# Fitting a Nanobody to an LSM Domain-Containing Protein

How does a binder grip a surface where carboxylates lie among aromatic rings? Charged groups give up water reluctantly, while rings benefit from being covered. Our target, an LSM domain-containing protein, poses both problems to a 117-residue nanobody.

Target sequence: MQLKEYWGKKVFLESKNGKIFRGKVSDYVYPEDNENGKESIIIDAVGYEFPYEFYENDIKKIEIIN

Starting nanobody: QLQLVESGGGLVQAGGSMRLSCAASGSSLRGFMGWHRQAPGKQRELVAAISSRGTTYDDSVKGRFTISRDNTKNTVYLQMNSLKVEDTAVYYCARIRYRPDDATYYWGQGTQVTVSS

Here is the predicted structure of the unmutated complex.
């Protein structure tokens, strides 16, 4: 999974713990900017007060939506 | 990796102004950044936050404090106006990473702000 392709898109995301996040991917974090050396995305999701960050391992399913 | 260093604190008279800076190194500023403060004997509390969703402020500082970010300098600022004695605290810069089932805080060492009457 290449998380960079979602940057700037509106998505539906299901996390592995079953939470649902719908909203814009507002930022992409390059692997060298994360302590674990892995890329991540940040989502501004409806119903959440704060932006949430996701590594590939946090994601069960992600789809681009309109 | 990420290091946050606060500066700009000190002694100021009530009614005065002060600007705090939080310089990041080791990685770029991302996501949710906040200023927290801790007065003696009290819990650390969020004062102001900035993210892609905008800015938020604790009610006790609204209209007096302004958080801003300069990504070219990798720095977050807190402009504090109309300071009150009750604003006396150690002020901490933080990055807060919210994940689906976890939250991680990266803290600076803090800068003392003392407001005298």
């Amino acid at each position: 999974m290449q998380l960079k392709e979602y940057w700037g898109k509106k998505v539906f995301l299901e996390s592995k713990n079953g939470k649902i996040f719908r909203g814009k991917v507002s930022d992409y974090v390059y692997p060298e900017d994360n302590e674990n050396g892995k890329e991540s995305i940040i989502i501004d999701a409806v119903g959440y007060e704060f932006p949430y960050e996701f590594y590939e391992n946090d994601i069960k399913k992600i789809e681009i939506i309109n | 990796q990420l290091q946050l260093v606060e500066s700009g604190g000190g002694l100021v008279q009530a009614g005065g102004s002060m600007r705090l800076s939080c310089a990041a190194s080791g990685s770029s500023l991302r996501g949710f950044m906040g200023w927290h403060r801790q007065a003696p004997g009290k819990q650390r509390e969020l004062v102001a936050a900035i993210s892609s969703r905008g800015t938020t402020y604790d009610d006790s500082v609204k209209g007096r404090f302004t958080i801003s970010r300069d990504n070219t300098k990798n720095t977050v600022y807190l402009q504090m106006n109309s300071l009150k004695v009750e604003d006396t605290a150690v002020y901490y810069c933080a990055r807060i990473r919210y994940r689906p089932d976890d939250a991680t805080y990266y803290w600076g060492q803090g800068t003392q702000v003392t407001v005298s009457s």

Every structure and outcome here is computed, and none is measured. Numbering runs sequentially along each chain, without an antibody scheme. Each candidate is built on, and compared with, the best design so far: the incumbent.

## L29T, R53G and R99G

Problem: What happens when two arginines become glycines, alongside L29T?

Solution: The candidate is predicted to bind more weakly. In CDR2, Arg53's hydrogen bonds to the backbone of target Ala45 and Tyr48 vanish. In CDR3, so does Arg99's salt bridge to target Asp58. Either loss could matter, while binder position 29 has no steady contact before or after.

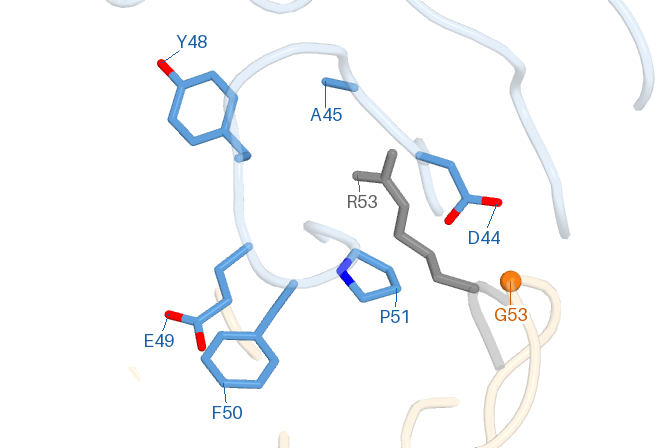
R53G near target Asp44, Ala45 and Tyr48, with the old side chain gray, the new orange and the target blue. These views use one predicted model apiece and draw its polar contacts as dashes; only those that persist from model to model count as bonds in the text.

## S52Y and R53N

Problem: How do tyrosine and asparagine fare side by side in CDR2?

Solution: Predicted binding is much weaker. Ser52 hydrogen-bonds to target Ser26 and Asp44, whereas tyrosine merely rests against Ser26 and Asp27. Asparagine bonds to target Asp44 but lacks arginine's backbone contacts.

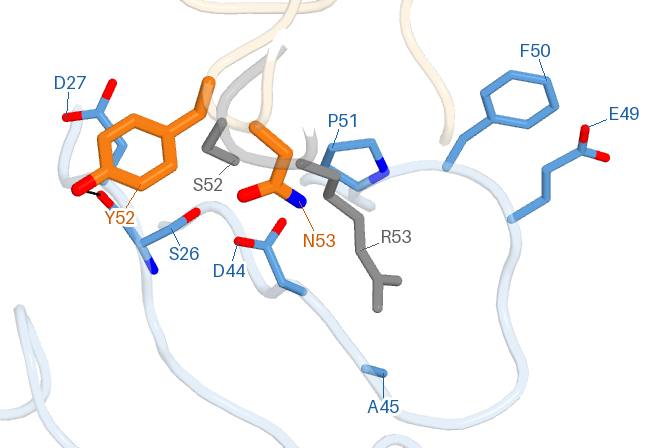
S52Y and R53N near target Ser26, Asp27 and Asp44.

## S52Y

Problem: What does the tyrosine do alone?

Solution: It is predicted to be very damaging by itself. The ring touches target Ser26, but both hydrogen bonds disappear, suggesting that bulk cannot replace a well-placed hydroxyl.

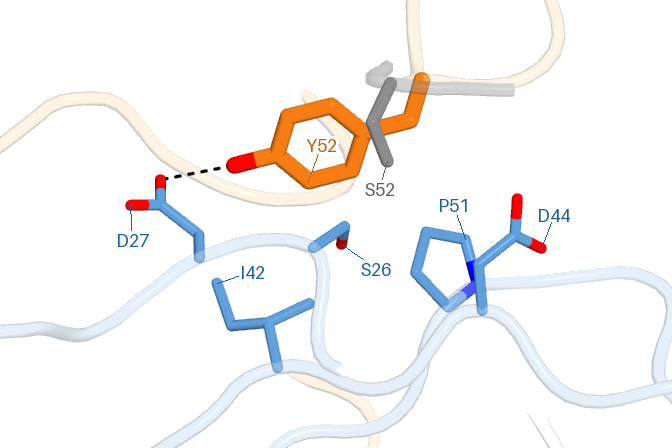
S52Y beside target Ser26 and Asp44.

## S52D

Problem: What about aspartate, which is nearer serine's size?

Solution: This candidate is also predicted to bind far more weakly. Serine's hydrogen bonds give way to a negative charge near target Asp27, which probably repels it.

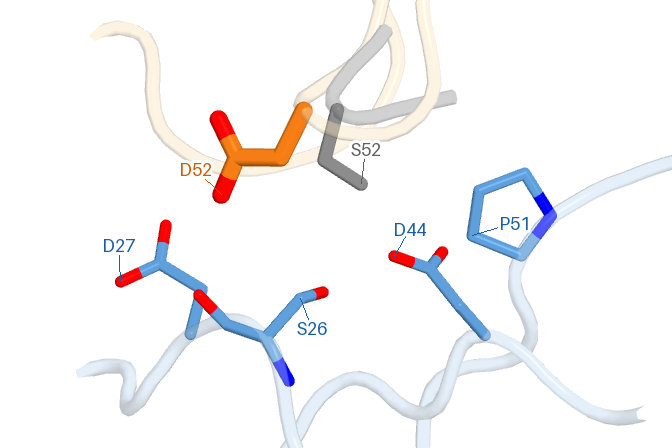
S52D beside target Ser26, Asp27 and Asp44.

## S52D and R99G

Problem: And if that aspartate comes with glycine in CDR3?

Solution: Expected binding again falls sharply. The aspartate now bonds to target Ser26, but the bond to Asp44 is still missing, and glycine forfeits the salt bridge to target Asp58.

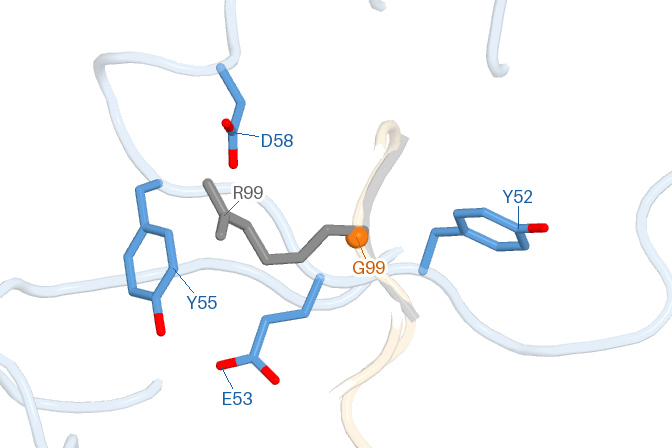
R99G near target Tyr55 and Asp58.

## T56R, R97K and D101G

Problem: Suppose CDR2 gains an arginine, while CDR3 swaps one base for another and sheds an acid?

Solution: The candidate is predicted to bind more tightly and becomes the incumbent. Where threonine has no steady partner, Arg56 forms a salt bridge with target Glu49 and lies against Phe50. Lys97 keeps hydrogen bonds to target Asn34 and Tyr55, while its salt bridge moves from Glu53 to Glu35. Binder position 101 only grazes target Asn17 either way. Extra net positive charge plausibly suits this acidic site, though no single substitution can take the credit.

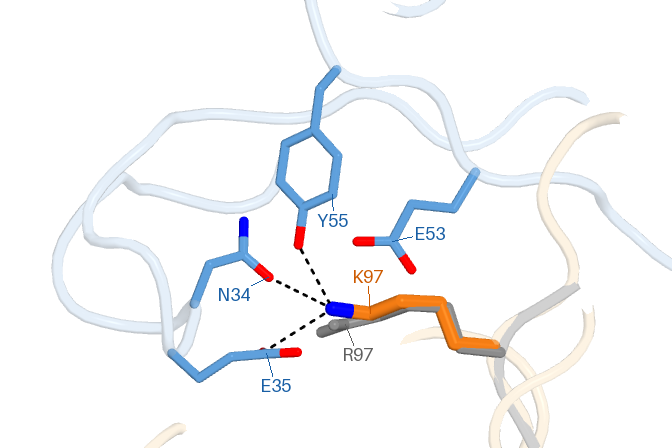
R97K among target Asn34, Glu35, Glu53 and Tyr55.

## S28I and R30S

Problem: How does CDR1 respond to gaining isoleucine and trading arginine for serine?

Solution: The pair is predicted to be damaging. Ile28 loses a backbone hydrogen bond to target Asp33. Ser30 still touches target Asp27, but without arginine's salt bridge there or its bond to the backbone of target Tyr28.

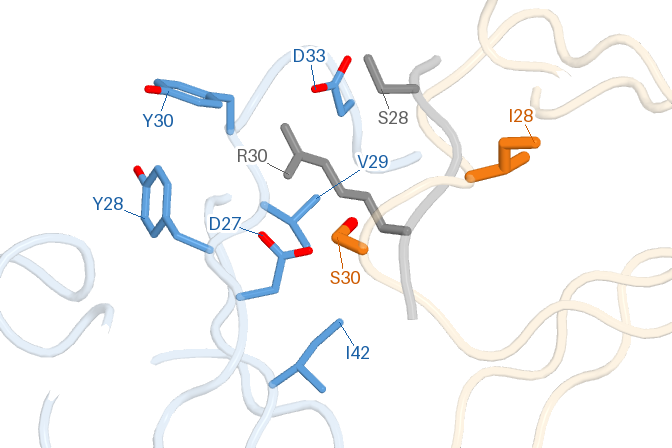
S28I and R30S near target Asp27, Tyr28 and Asp33.

## R53Y and R99Y

Problem: What follows when tyrosines stand in for two arginines?

Solution: Much weaker binding is predicted. Tyr53 adds packing against target Phe50 and Pro51 but loses the bond to Tyr48's backbone. Binder Tyr99 preserves packing but cannot form a salt bridge with target Asp58. Rings apparently fail to repay the lost polar interactions.

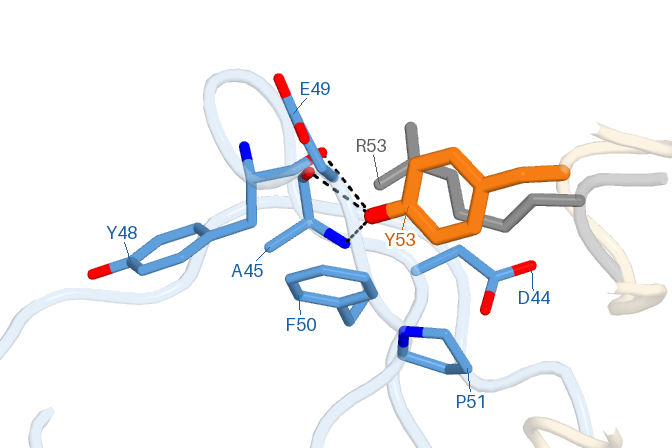
R53Y near target Ala45, Tyr48, Phe50 and Pro51.

## R30W and S52Q

Problem: Where do tryptophan in CDR1 and glutamine in CDR2 leave us?

Solution: This candidate is expected to bind more weakly. Trp30 touches target Asp27 without pairing with its charge. Gln52 bonds to target Ser26 but not Asp44, and a new salt bridge from binder Arg53 to that aspartate seems insufficient compensation.

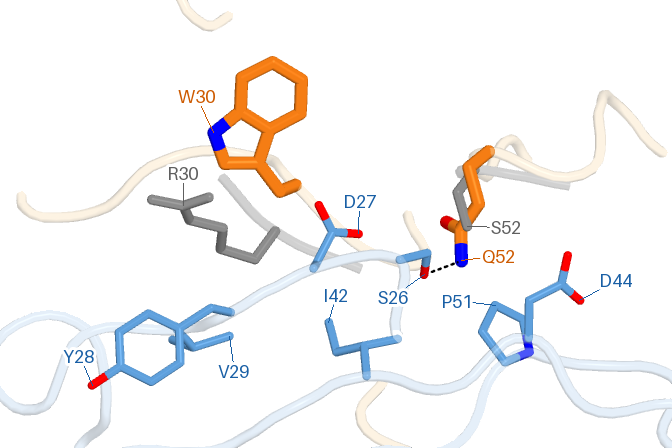
R30W and S52Q near target Ser26, Asp27 and Asp44.

## G31M

Problem: What does a long side chain do in place of CDR1's glycine?

Solution: It is predicted to be tolerated, with little change, so the incumbent stays. Glycine scarcely reaches the target, whereas methionine settles against its Val29 and Ile42. Binder Arg30 meanwhile loses contact with that valine, perhaps cancelling the gain.

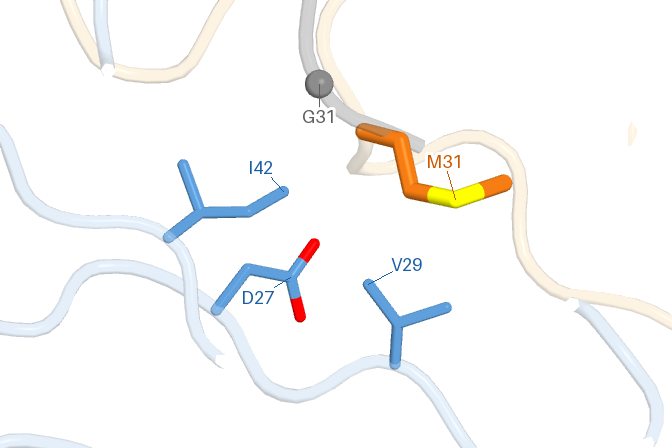
G31M beside target Asp27, Val29 and Ile42.

## S27N and P100K

Problem: What if CDR3's proline becomes lysine, with asparagine entering CDR1?

Solution: Modelled binding weakens. Pro100 nestles against target Ser15, Phe21 and Phe54, a largely nonpolar patch that lysine abandons, which may explain the decline. Asn27 trades serine's packing against target Asp33 for a backbone hydrogen bond there and contact with Tyr30.

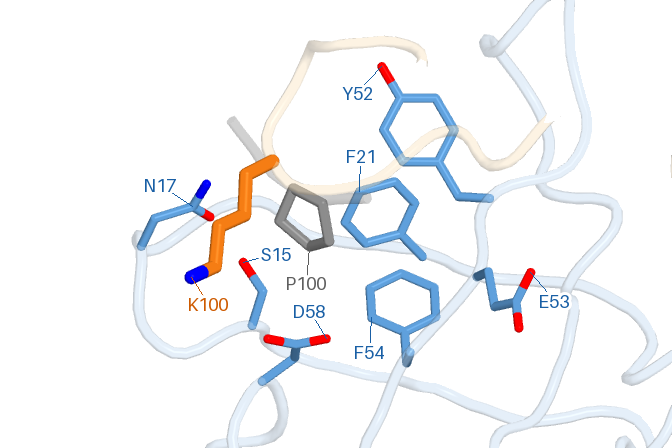
P100K near target Ser15, Phe21 and Phe54.

## Y98L

Problem: How does leucine compare with tyrosine in CDR3?

Solution: The substitution is predicted to be advantageous and is carried forward. Both residues lie against target Phe50 and Tyr52 and bond to Glu53 backbone to backbone. Leucine may fit more comfortably, but these unchanged contacts do not explain the gain.

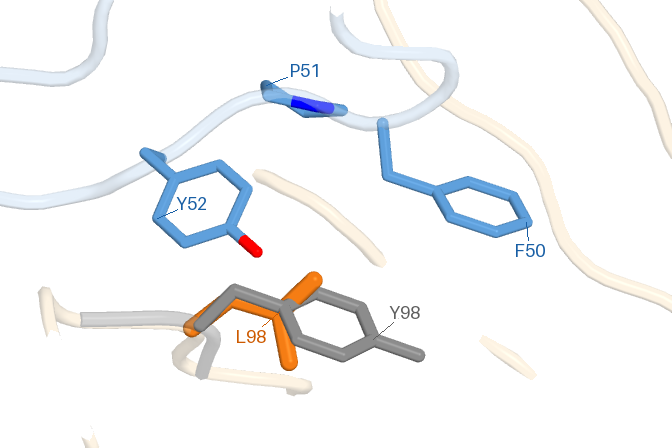
Y98L beside target Phe50, Pro51 and Tyr52.

## L29T and K97R

Problem: What happens when arginine returns to binder position 97, together with L29T?

Solution: The candidate is predicted to bind more weakly. Arginine pairs with target Glu53 instead of Glu35 and loses the hydrogen bond to Tyr55. Binder position 29 still lacks a steady partner, although it could influence CDR1's shape.

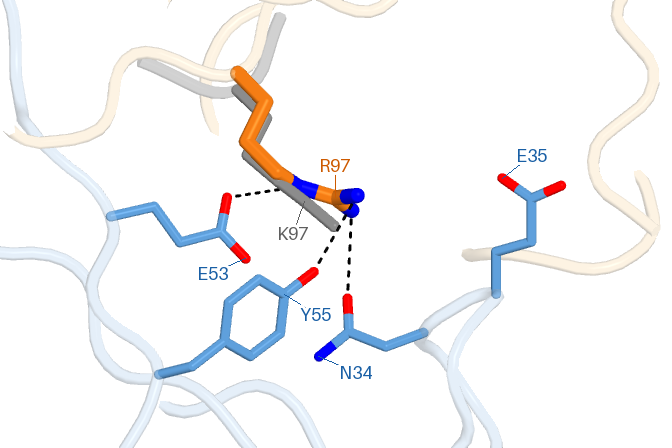
K97R among target Asn34, Glu35, Glu53 and Tyr55.

## G31A, S51A and G101D

Problem: What comes of two alanines and a restored aspartate, one per loop?

Solution: Predicted binding is about the same, and the incumbent stands. Ala31 gains a backbone hydrogen bond to target Asp27, Ala51 touches target Pro51 as serine does, and Asp101 bonds to target Asn17. The added bonds bring no evident net benefit.

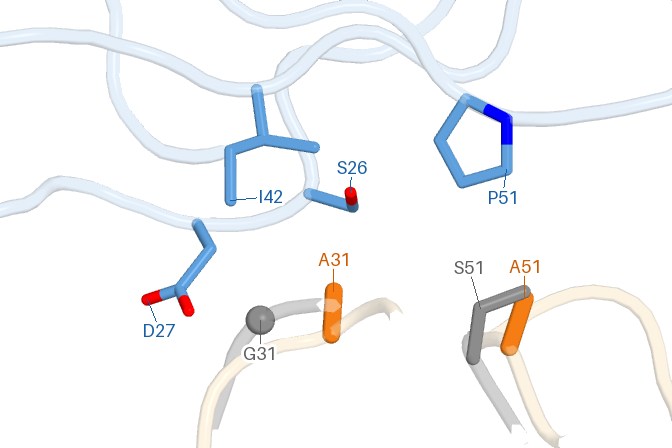
G31A and S51A near target Asp27 and Pro51.

## K97R and R99G

Problem: What if CDR3 carries arginine at 97 and glycine at 99?

Solution: The combination is predicted to be damaging. Gly99 relinquishes target Asp58, and Arg97 takes over that salt bridge while giving up lysine's link to target Glu35. One cation apparently cannot do the work of two.

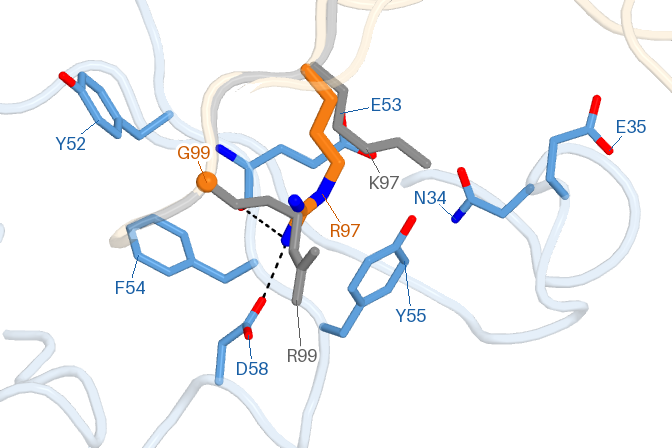
K97R and R99G near target Glu35, Glu53 and Asp58.

## G31L and T104S

Problem: How does leucine fare in CDR1, accompanied by serine in CDR3?

Solution: The candidate is predicted to bind more tightly, and both substitutions are kept. Like glycine, Leu31 only brushes the target, and binder position 104 makes no steady contact either way. New packing appears elsewhere: binder Gln1, Ser27 and Ser28 meet target Glu35, Tyr30 and Val29, respectively. The effect may therefore be indirect.

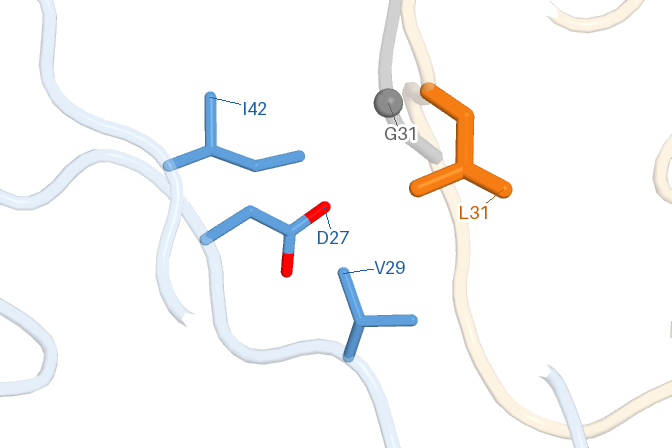
G31L near target Asp27, Val29 and Ile42.

## S27N and P100N

Problem: What do asparagines in both CDR1 and CDR3 bring?

Solution: Weaker binding is predicted. Asn27 adds a hydrogen bond to target Glu32, but Asn100 leaves target Ser15, Phe21 and Phe54. Losing proline is the likelier cause, although both of its replacements come with S27N.

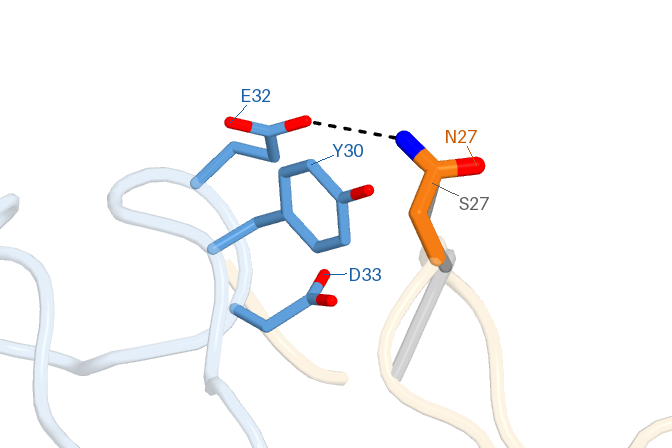
S27N beside target Tyr30, Glu32 and Asp33.

## G31L, T56R, R97K, Y98L, D101G and T104S together

The best design carries these six substitutions. It is predicted to bind far more tightly than the starting nanobody, with a confidently modelled interface.

Final nanobody: QLQLVESGGGLVQAGGSMRLSCAASGSSLRLFMGWHRQAPGKQRELVAAISSRGTRYDDSVKGRFTISRDNTKNTVYLQMNSLKVEDTAVYYCARIKLRPGDASYYWGQGTQVTVSS

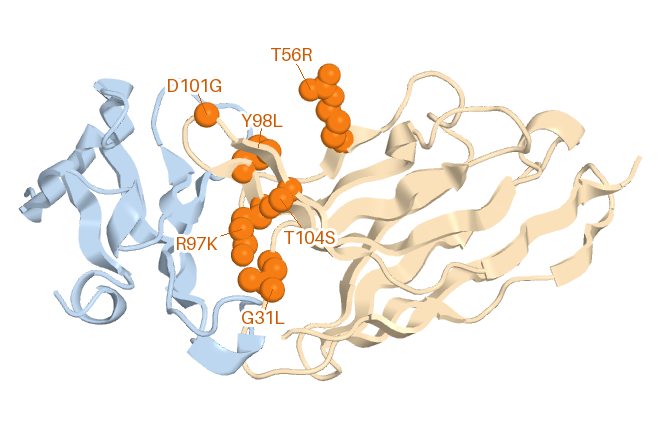
The final complex, with the target pale blue, the binder pale orange and substituted side chains as orange spheres.

What, then, does this target want? The predictions favor cations with specific partners: binder Arg56 at target Glu49, Arg99 at target Asp58, Arg53 along the backbone of target Ala45 and Tyr48, and Lys97 at target Asn34 and Tyr55. Binder Arg95 pairs with target Glu53 but is never varied.

They also favor compact nonpolar residues against the target's rings, namely binder Leu98 and Pro100, and the small hydroxyl of binder Ser52 beside target Asp44. The evidence is cleanest at positions 52 and 98, where substitutions are tested alone.

The predictions argue against bulk or negative charge at binder position 52. Less directly, they discourage removing the arginines at 30, 53 and 99, or putting a polar side chain at 100, even a positive one.